# Side-chain replacements in a minibinder for a Leuconostoc ImmA/IrrE peptidase

A proline set within a helix marks the binding site on this target, an ImmA/IrrE family metallo-endopeptidase from Leuconostoc. Beside it runs a largely hydrophobic surface, which an 82-residue helical minibinder covers. All structures and binding effects described here come from computation, and none has been measured in an experiment.

Target sequence: MKKIKVGGIDYELIAKENLEDKNESVWGFVEYESSKIYVRSNISRQKKLQTVIHESLHAMLHESGLDNYANDEKIVTPLSNMLHQFLKDNPSLLNELKQ

Starting binder: SEEEFRRRLREIASRLGPEARDNAEALANYLAGSGPEAKSALLEMFEVLLELKERGPSDPAEFRRLFRRFDRAFARLFRALQ

Computed backbone of the complex, before any changes:
Amino acid sequence: MKKIKVGGIDYELIAKENLEDKNESVWGFVEYESSKIYVRSNISRQKKLQTVIHESLHAMLHESGLDNYANDEKIVTPLSNMLHQFLKDNPSLLNELKQ
Amino acid sequence: SEEEFRRRLREIASRLGPEARDNAEALANYLAGSGPEAKSALLEMFEVLLELKERGPSDPAEFRRLFRRFDRAFARLFRALQ
């Protein structure tokens, strides 16, 4: 079982093949109360990373007590897209952080 | 000033690439009514991203310092928005 730590809370990372939220097919979503992040399993590795970063930002803001911003895609989407773009373009960064 | 904030943000974003430019415009519009502390924090975040892109991982200690700087700016941004 894969986990991602957000604000000191372990979120379970769940891959599902046919992921839906509110009866719509989605790439991912987060459940704060159960500490779960869902990601669609049958998408590219880059899209999975983008989705995990996006949902993790929702969770980070929620766990920081910032629900007004955690649930506002007008800031979460562009901010998470910047983080994803930067990490995708610089894959060696994660290796440096392991040290 | 709002003009100088947007000018500087656009300058940094153009050096990061076209996707960053679109994201910078969205964030600038989101912060349009905010005070100078939120705008300053966002600029610091973008400046760190630019330094990381242009310097790369050639100096791990500097890299860690830049990540800490980014983290502090991120916290400052949302503190200022409260």
């Amino acid at each position: 079982m894969k986990k991602i730590k957000v604000g000191g809370i372990d979120y379970e990372l769940i891959a599902k093949e046919n992921l839906e939220d509110k009866n719509e097919s989605v790439w991912g979503f987060v459940e704060y109360e159960s500490s779960k992040i869902y990601v669609r399993s049958n998408i590219s590795r880059q899209k999975k990373l983008q989705t995990v970063i996006h949902e993790s930002l929702h969770a980070m803001l929620h766990e920081s007590g910032l629900d007004n911003y955690a649930n506002d895609e007008k800031i979460v989407t562009p901010l998470s897209n910047m983080l994803h773009q930067f990490l995708k373009d610089n894959p060696s960064l994660l290796n440096e952080l392991k040290q | 000033s709002e003009e100088e904030f947007r000018r500087r943000l656009r300058e940094i974003a153009s050096r990061l690439g076209p996707e960053a430019r679109d994201n910078a415009e969205a964030l600038a519009n989101y912060l349009a009514g905010s005070g100078p502390e939120a705008k300053s924090a966002l600029l610091e975040m973008f400046e760190v991203l630019l330094e990381l892109k242009e310097r790369g991982p050639s100096d791990p200690a500097e890299f860690r310092r830049l990540f800490r700087r980014f983290d502090r700016a991120f916290a400052r941004l949302f503190r200022a928005l409260q």

At the start, the binder's helix 2 lies across the proline, target Pro78. Helix 3 meets target Met82 and Phe86, while helix 4 presents a row of phenylalanines to a leucine-rich stretch of the target. Each candidate is made from the baseline, the best design so far, and compared with it. Replacements always refer to the binder.

## 1. Phe46Tyr

Phe46, in binder helix 3, rests against target Met82. Adding a hydroxyl to its ring is predicted to be beneficial, and this candidate becomes the baseline. Tyr46 keeps the methionine contact. Elsewhere, binder Asn23 gains packing and a hydrogen bond with target Asn81, and the backbone of binder Leu16 bonds to target Gln85. The hydroxyl has no evident target partner, so the benefit may come from a small shift in how the binder sits.

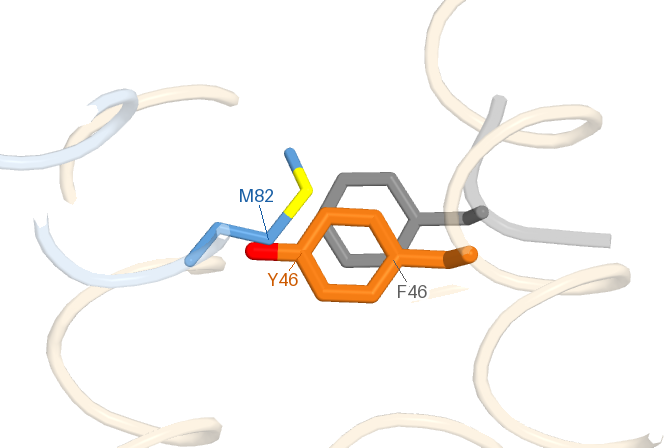
Phe46Tyr beside target Met82, with the old side chain in gray, the new one in orange and the target in blue. These views use one predicted model apiece and draw its polar contacts as dashes; the text counts only contacts that most of the models share.

## 2. Leu49Met

One turn along helix 3, binder Leu49 touches target Met82 and Phe86. Methionine here comes out ahead in the prediction and is carried forward. Met49 retains both partners and also reaches target Gln85, probably because its longer, unbranched chain can follow the surface of the target helix.

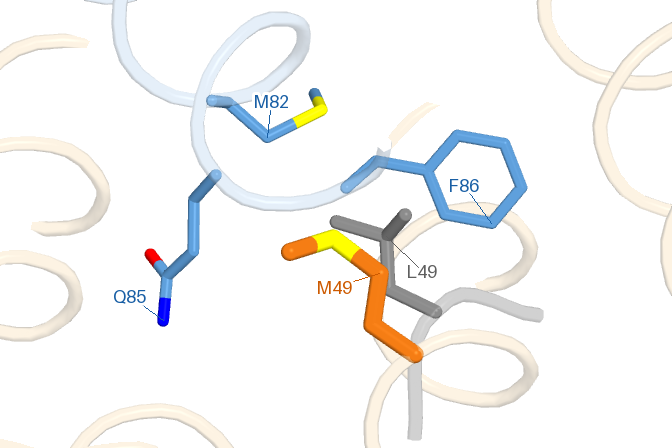
Leu49Met with target Met82, Gln85 and Phe86.

## 3. Leu81Ile

Binder Leu81, at the end of helix 4, leans on target Tyr69. Its isomer is predicted to be neutral, so the baseline stands. Ile81 contacts the same ring and makes a backbone hydrogen bond to that tyrosine, as leucine did in the starting design. Either branching pattern seems to fit.

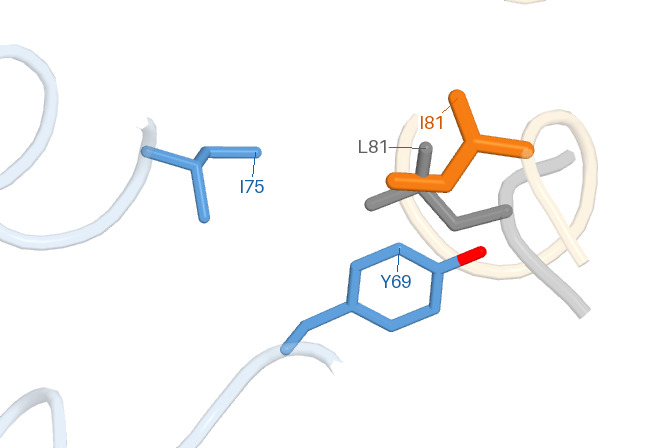
Leu81Ile near target Tyr69 and Ile75, with the old binder superimposed on the new pose.

## 4. Pro60Ala

Early in helix 4, binder Pro60 sits against target Glu96. Alanine is expected to leave affinity about the same and is not adopted. The smaller residue only grazes the glutamate, which suggests that this peripheral contact contributes little.

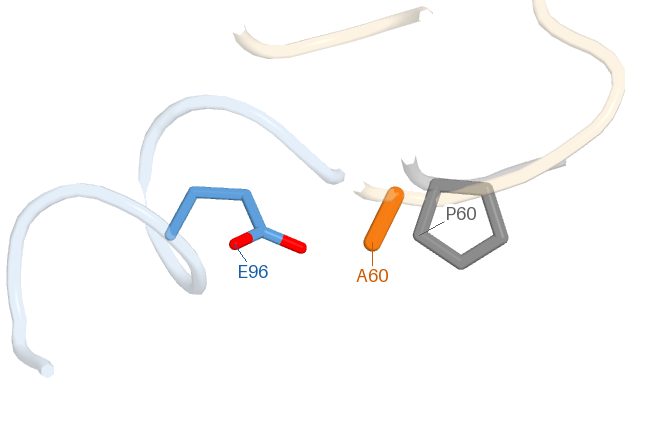
Pro60Ala next to target Glu96.

## 5. Leu42Lys

Leu42 of binder helix 3 makes only glancing contact with target Met82. Lysine is predicted to be strongly deleterious, and leucine stays. The variant cannot be placed reliably on the target, so its contacts are unknown. A charge here may be buried at the interface or may disturb the packing of the binder's own helices.

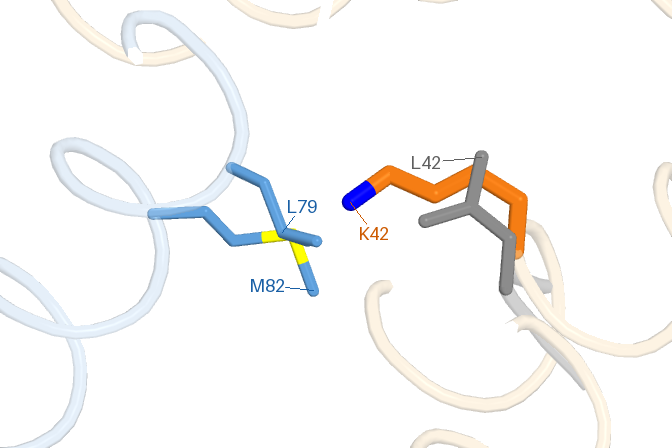
Leu42Lys with target Leu79 and Met82.

## 6. Phe63Ile

Binder Phe63, in helix 4, lies against target Asn90, Leu93 and Glu96. The isoleucine candidate comes out level in the prediction, leaving the baseline unchanged. Ile63 gives up Asn90 but keeps the others, and binder Gln82 gains a hydrogen bond to the backbone of target Ser64. An aromatic ring appears unnecessary here.

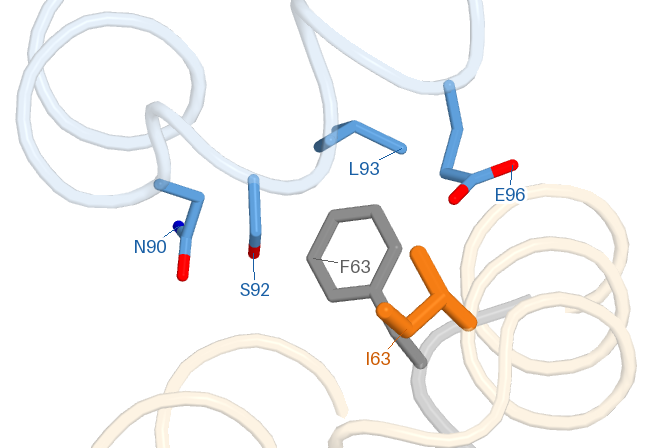
Phe63Ile among target Asn90, Ser92, Leu93 and Glu96.

## 7. Pro60Met

This replacement puts a long, flexible chain where binder Pro60 meets target Glu96. The predicted effect is neutral, and proline is retained. Despite its length, Met60 hardly reaches the glutamate. Together with the alanine result, this implies that side-chain size matters little at this position.

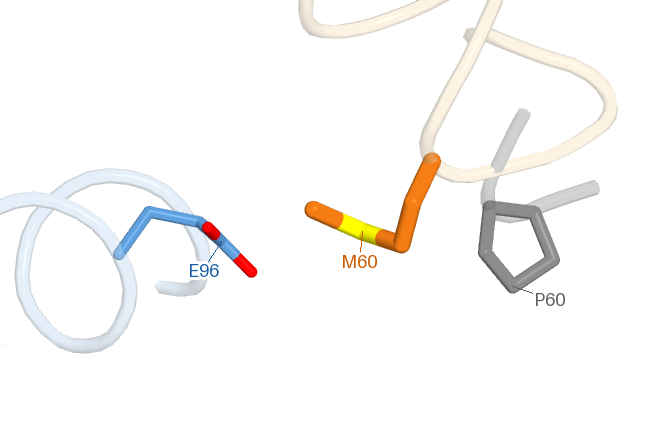
Pro60Met next to target Glu96.

## 8. Ala20Leu/Tyr46Trp

Binder Ala20, in helix 2, just brushes target Gln85, while binder Tyr46 rests on target Met82. Enlarging both is expected to reduce affinity sharply, and neither replacement is kept. Leu20 now presses on Gln85 and Trp46 still meets Met82, but the salt bridge between binder Glu19 and target Lys88 is lost. The added bulk may crowd the interface, although the effect cannot be assigned to either replacement alone.

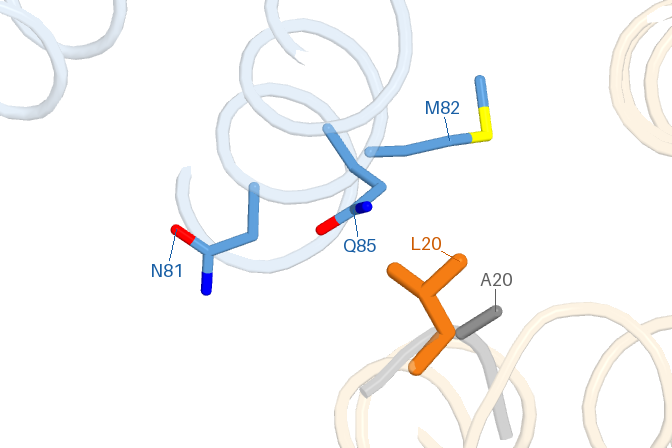
Ala20Leu with target Asn81, Met82 and Gln85.

## 9. Leu27Lys

From helix 2, binder Leu27 covers target Pro78 and Leu79. With lysine in its place, the candidate comes out far behind in the prediction and is set aside. No dependable bound arrangement emerges. Neither target side chain can compensate for a charge, so the likely cost is burying an ammonium group against a nonpolar patch.

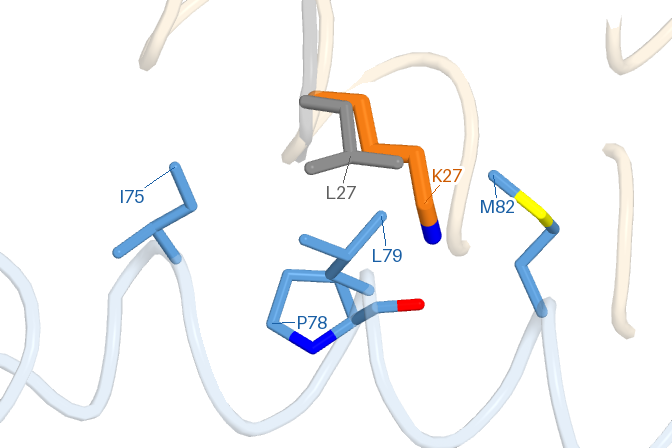
Leu27Lys overlaid on the earlier design's pose, with target Ile75, Pro78, Leu79 and Met82.

## 10. Ser34His/Phe63Leu

Binder Ser34, in the loop after helix 2, has no consistent target contact, while binder Phe63 touches target Asn90, Leu93 and Glu96. The two replacements together are expected to enhance affinity, and both enter the baseline.

His34 forms a hydrogen bond to target Tyr69, and Leu63 settles against target Ser92 and Glu96. Binder Phe78 and Leu81 pick up target Ser64 and Leu66, respectively, while binder Asn23 loses its packing against target Asn81. Histidine's longer reach to a polar partner is a plausible explanation, but this candidate alone does not separate the two replacements.

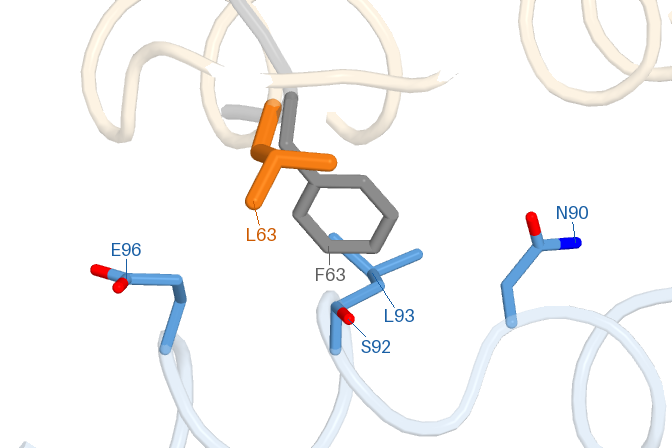
Phe63Leu among target Asn90, Ser92, Leu93 and Glu96.

## 11. Leu63Ile

Binder Leu63 contacts target Ser92 and Glu96. Switching to isoleucine is predicted to be neutral, so leucine remains. Ile63 trades those partners for target Leu93, apparently an even exchange. Since isoleucine has now matched both phenylalanine and leucine, the gain in candidate 10 more likely comes from binder His34.

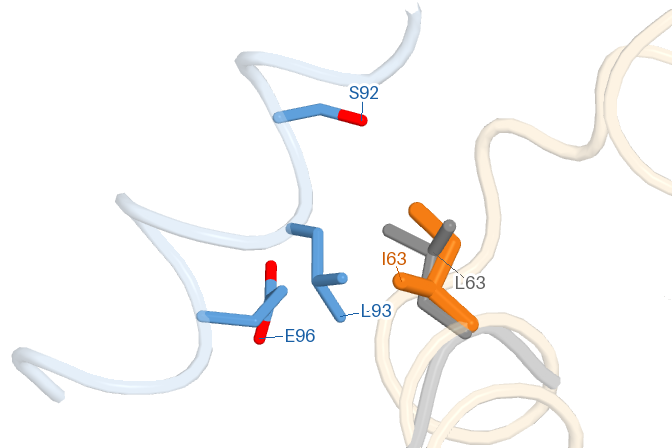
Leu63Ile with target Ser92, Leu93 and Glu96.

## 12. Tyr30Leu

Tyr30, in binder helix 2, nestles among target Tyr69, Asp72, Lys74 and Ile75 and forms a hydrogen bond to Asp72. Leucine comes out behind in the prediction and is dropped. Leu30 holds only Lys74 and Ile75. New contacts from the binder's Leu16 backbone to target Gln85, and from binder Phe74 to target Leu79, do not make up the difference. This partly polar pocket probably suits tyrosine's combination of a broad ring and a hydroxyl.

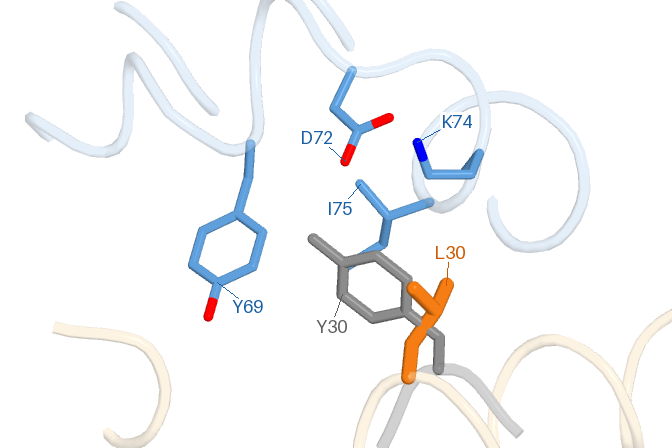
Tyr30Leu with target Tyr69, Asp72, Lys74 and Ile75.

## 13. Leu77Phe

Binder Leu77, in helix 4, meets target Leu79. No appreciable change in affinity is expected from phenylalanine, and the baseline holds. The ring also reaches target Ile75, and binder Leu16 and Asn23 regain their backbone bond to target Gln85 and packing against target Asn81, respectively. However, binder Phe70 loses target Met82, so the gains and the loss may cancel.

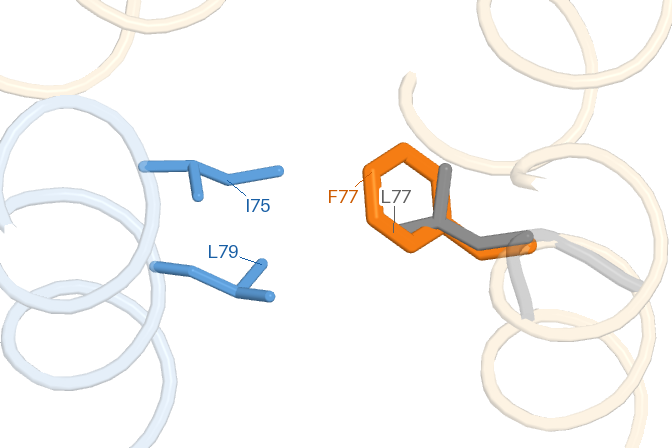
Leu77Phe beside target Ile75 and Leu79.

## 14. Asn23Gln

In helix 2, binder Asn23 lies against target Pro78 and makes a hydrogen bond to target Asn81. Lengthening it by one methylene leaves the prediction essentially unchanged, and asparagine stays. Gln23 touches both residues without the hydrogen bond, which suggests that packing can stand in for that bond.

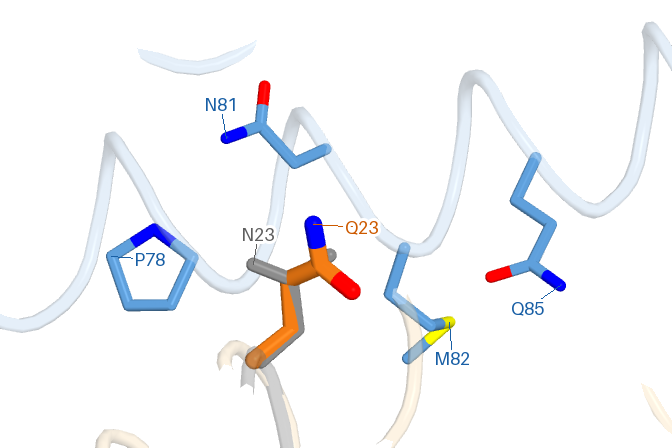
Asn23Gln with target Pro78, Asn81, Met82 and Gln85.

## 15. Leu16Gln/Phe70Met

Binder Leu16, in helix 1, lies at the fringe of target Gln85, and binder Phe70, in helix 4, spans target Met82, Leu83 and Phe86. Replacing both is predicted to be deleterious, so the baseline is kept.

Gln16 forms a hydrogen bond to Gln85, but Met70 retains only Phe86. Binder Phe74 leaves target Met60 and picks up target Leu79 and Met82, while binder Phe78 loses target Leu57. Disturbed hydrophobic packing along helix 4 may outweigh the new bond, though neither replacement is tested alone.

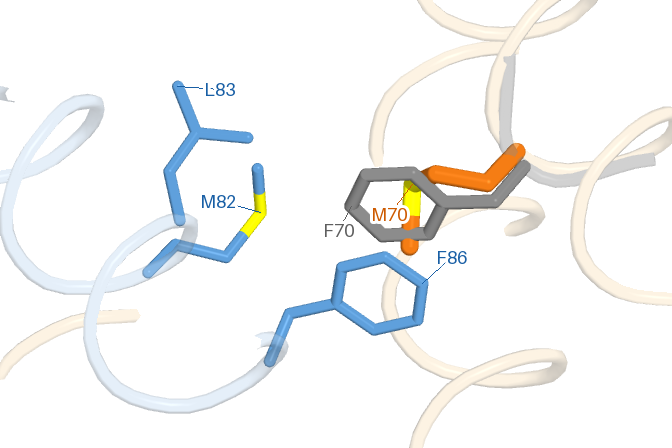
Phe70Met with target Met82, Leu83 and Phe86.

## 16. Leu27Lys/Leu52Trp

Binder Leu27 sits over target Pro78 and Leu79, and binder Leu52, in helix 3, touches target Phe86 and Asn90. This pair of replacements is expected to reduce affinity greatly and is not carried forward. The binder's position on the target becomes uncertain. Lys27 alone has a similar effect in candidate 9 and is probably sufficient here, so little can be inferred about Trp52.

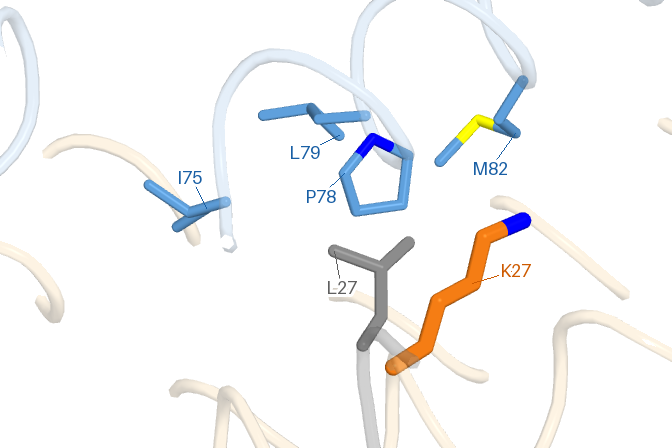
Leu27Lys near target Ile75, Pro78, Leu79 and Met82, with the variant superimposed on the earlier design's pose.

## 17. Leu63Met

Methionine replaces binder Leu63 where it meets target Ser92 and Glu96. The candidate ties with the baseline in the prediction and is not adopted. Met63 only skims those residues, while binder Leu16 recovers its backbone bond to target Gln85 and binder Asn23 its packing against target Asn81. Position 63 again seems tolerant of different nonpolar shapes.

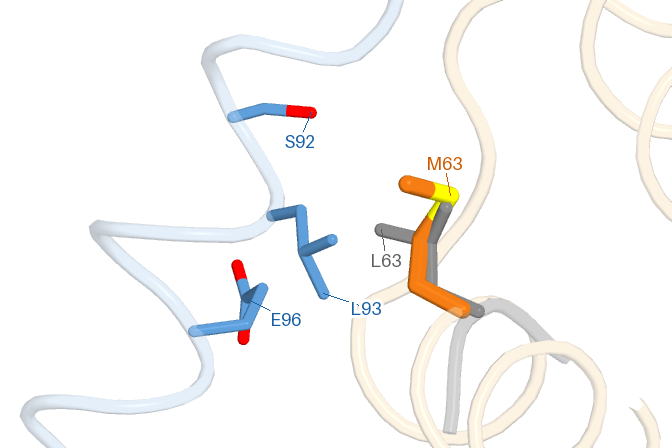
Leu63Met with target Ser92, Leu93 and Glu96.

## 18. Asn23Phe

An aromatic ring takes the place of binder Asn23, which touches target Pro78 and bonds to target Asn81. The replacement is predicted to be neutral, and the baseline keeps asparagine. Phe23 lies against Asn81, losing both the hydrogen bond and the proline contact. The contacts do not readily explain why this costs so little, but as with glutamine, the bond appears dispensable.

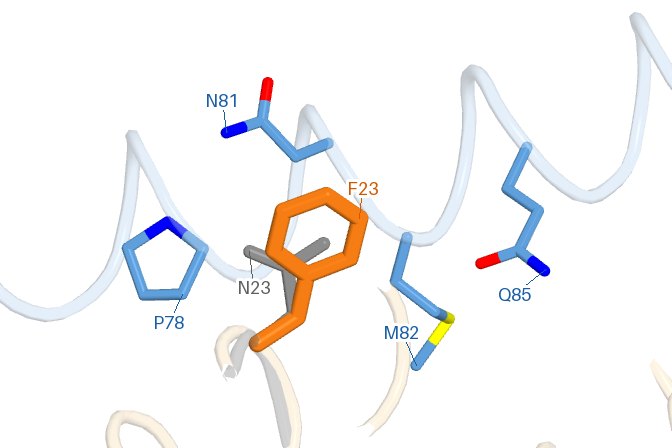
Asn23Phe with target Pro78, Asn81, Met82 and Gln85.

## The best design

Candidate 10 is the best overall, carrying Ser34His/Phe46Tyr/Leu49Met/Phe63Leu. It comes out far ahead of the starting design in the prediction, and its interface is modelled with confidence.

Final binder: SEEEFRRRLREIASRLGPEARDNAEALANYLAGHGPEAKSALLEMYEVMLELKERGPSDPAELRRLFRRFDRAFARLFRALQ

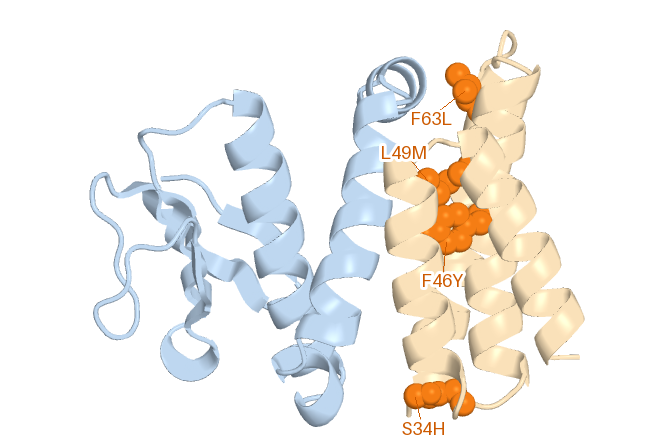
The whole final complex, with the target in pale blue, the binder in pale orange and the side chains that differ from the start as orange spheres.

## What this target wants from a binder

The predictions favor a continuous hydrophobic face against the target helix bearing Pro78, Leu79, Met82, Leu83 and Phe86. On the binder, that means leucine at 27, tyrosine at 46, a flexible methionine at 49 and probably phenylalanine at 70. Binder Phe67, Phe74 and Phe78 extend this face in the model, although no candidate replaces them.

Around target Tyr69 and Asp72, the predictions favor rings that can form hydrogen bonds: tyrosine at binder position 30 and, on less direct evidence, histidine at 34. Binder positions 23, 60, 63, 77 and 81 are more permissive, with every single replacement tried there predicted to be neutral.

The changes to avoid are lysine at binder position 27 or 42, a smaller aliphatic residue at 30, enlarging 20 and 46 together, and the Leu16Gln/Phe70Met pair, which gains a peripheral hydrogen bond while giving up central packing.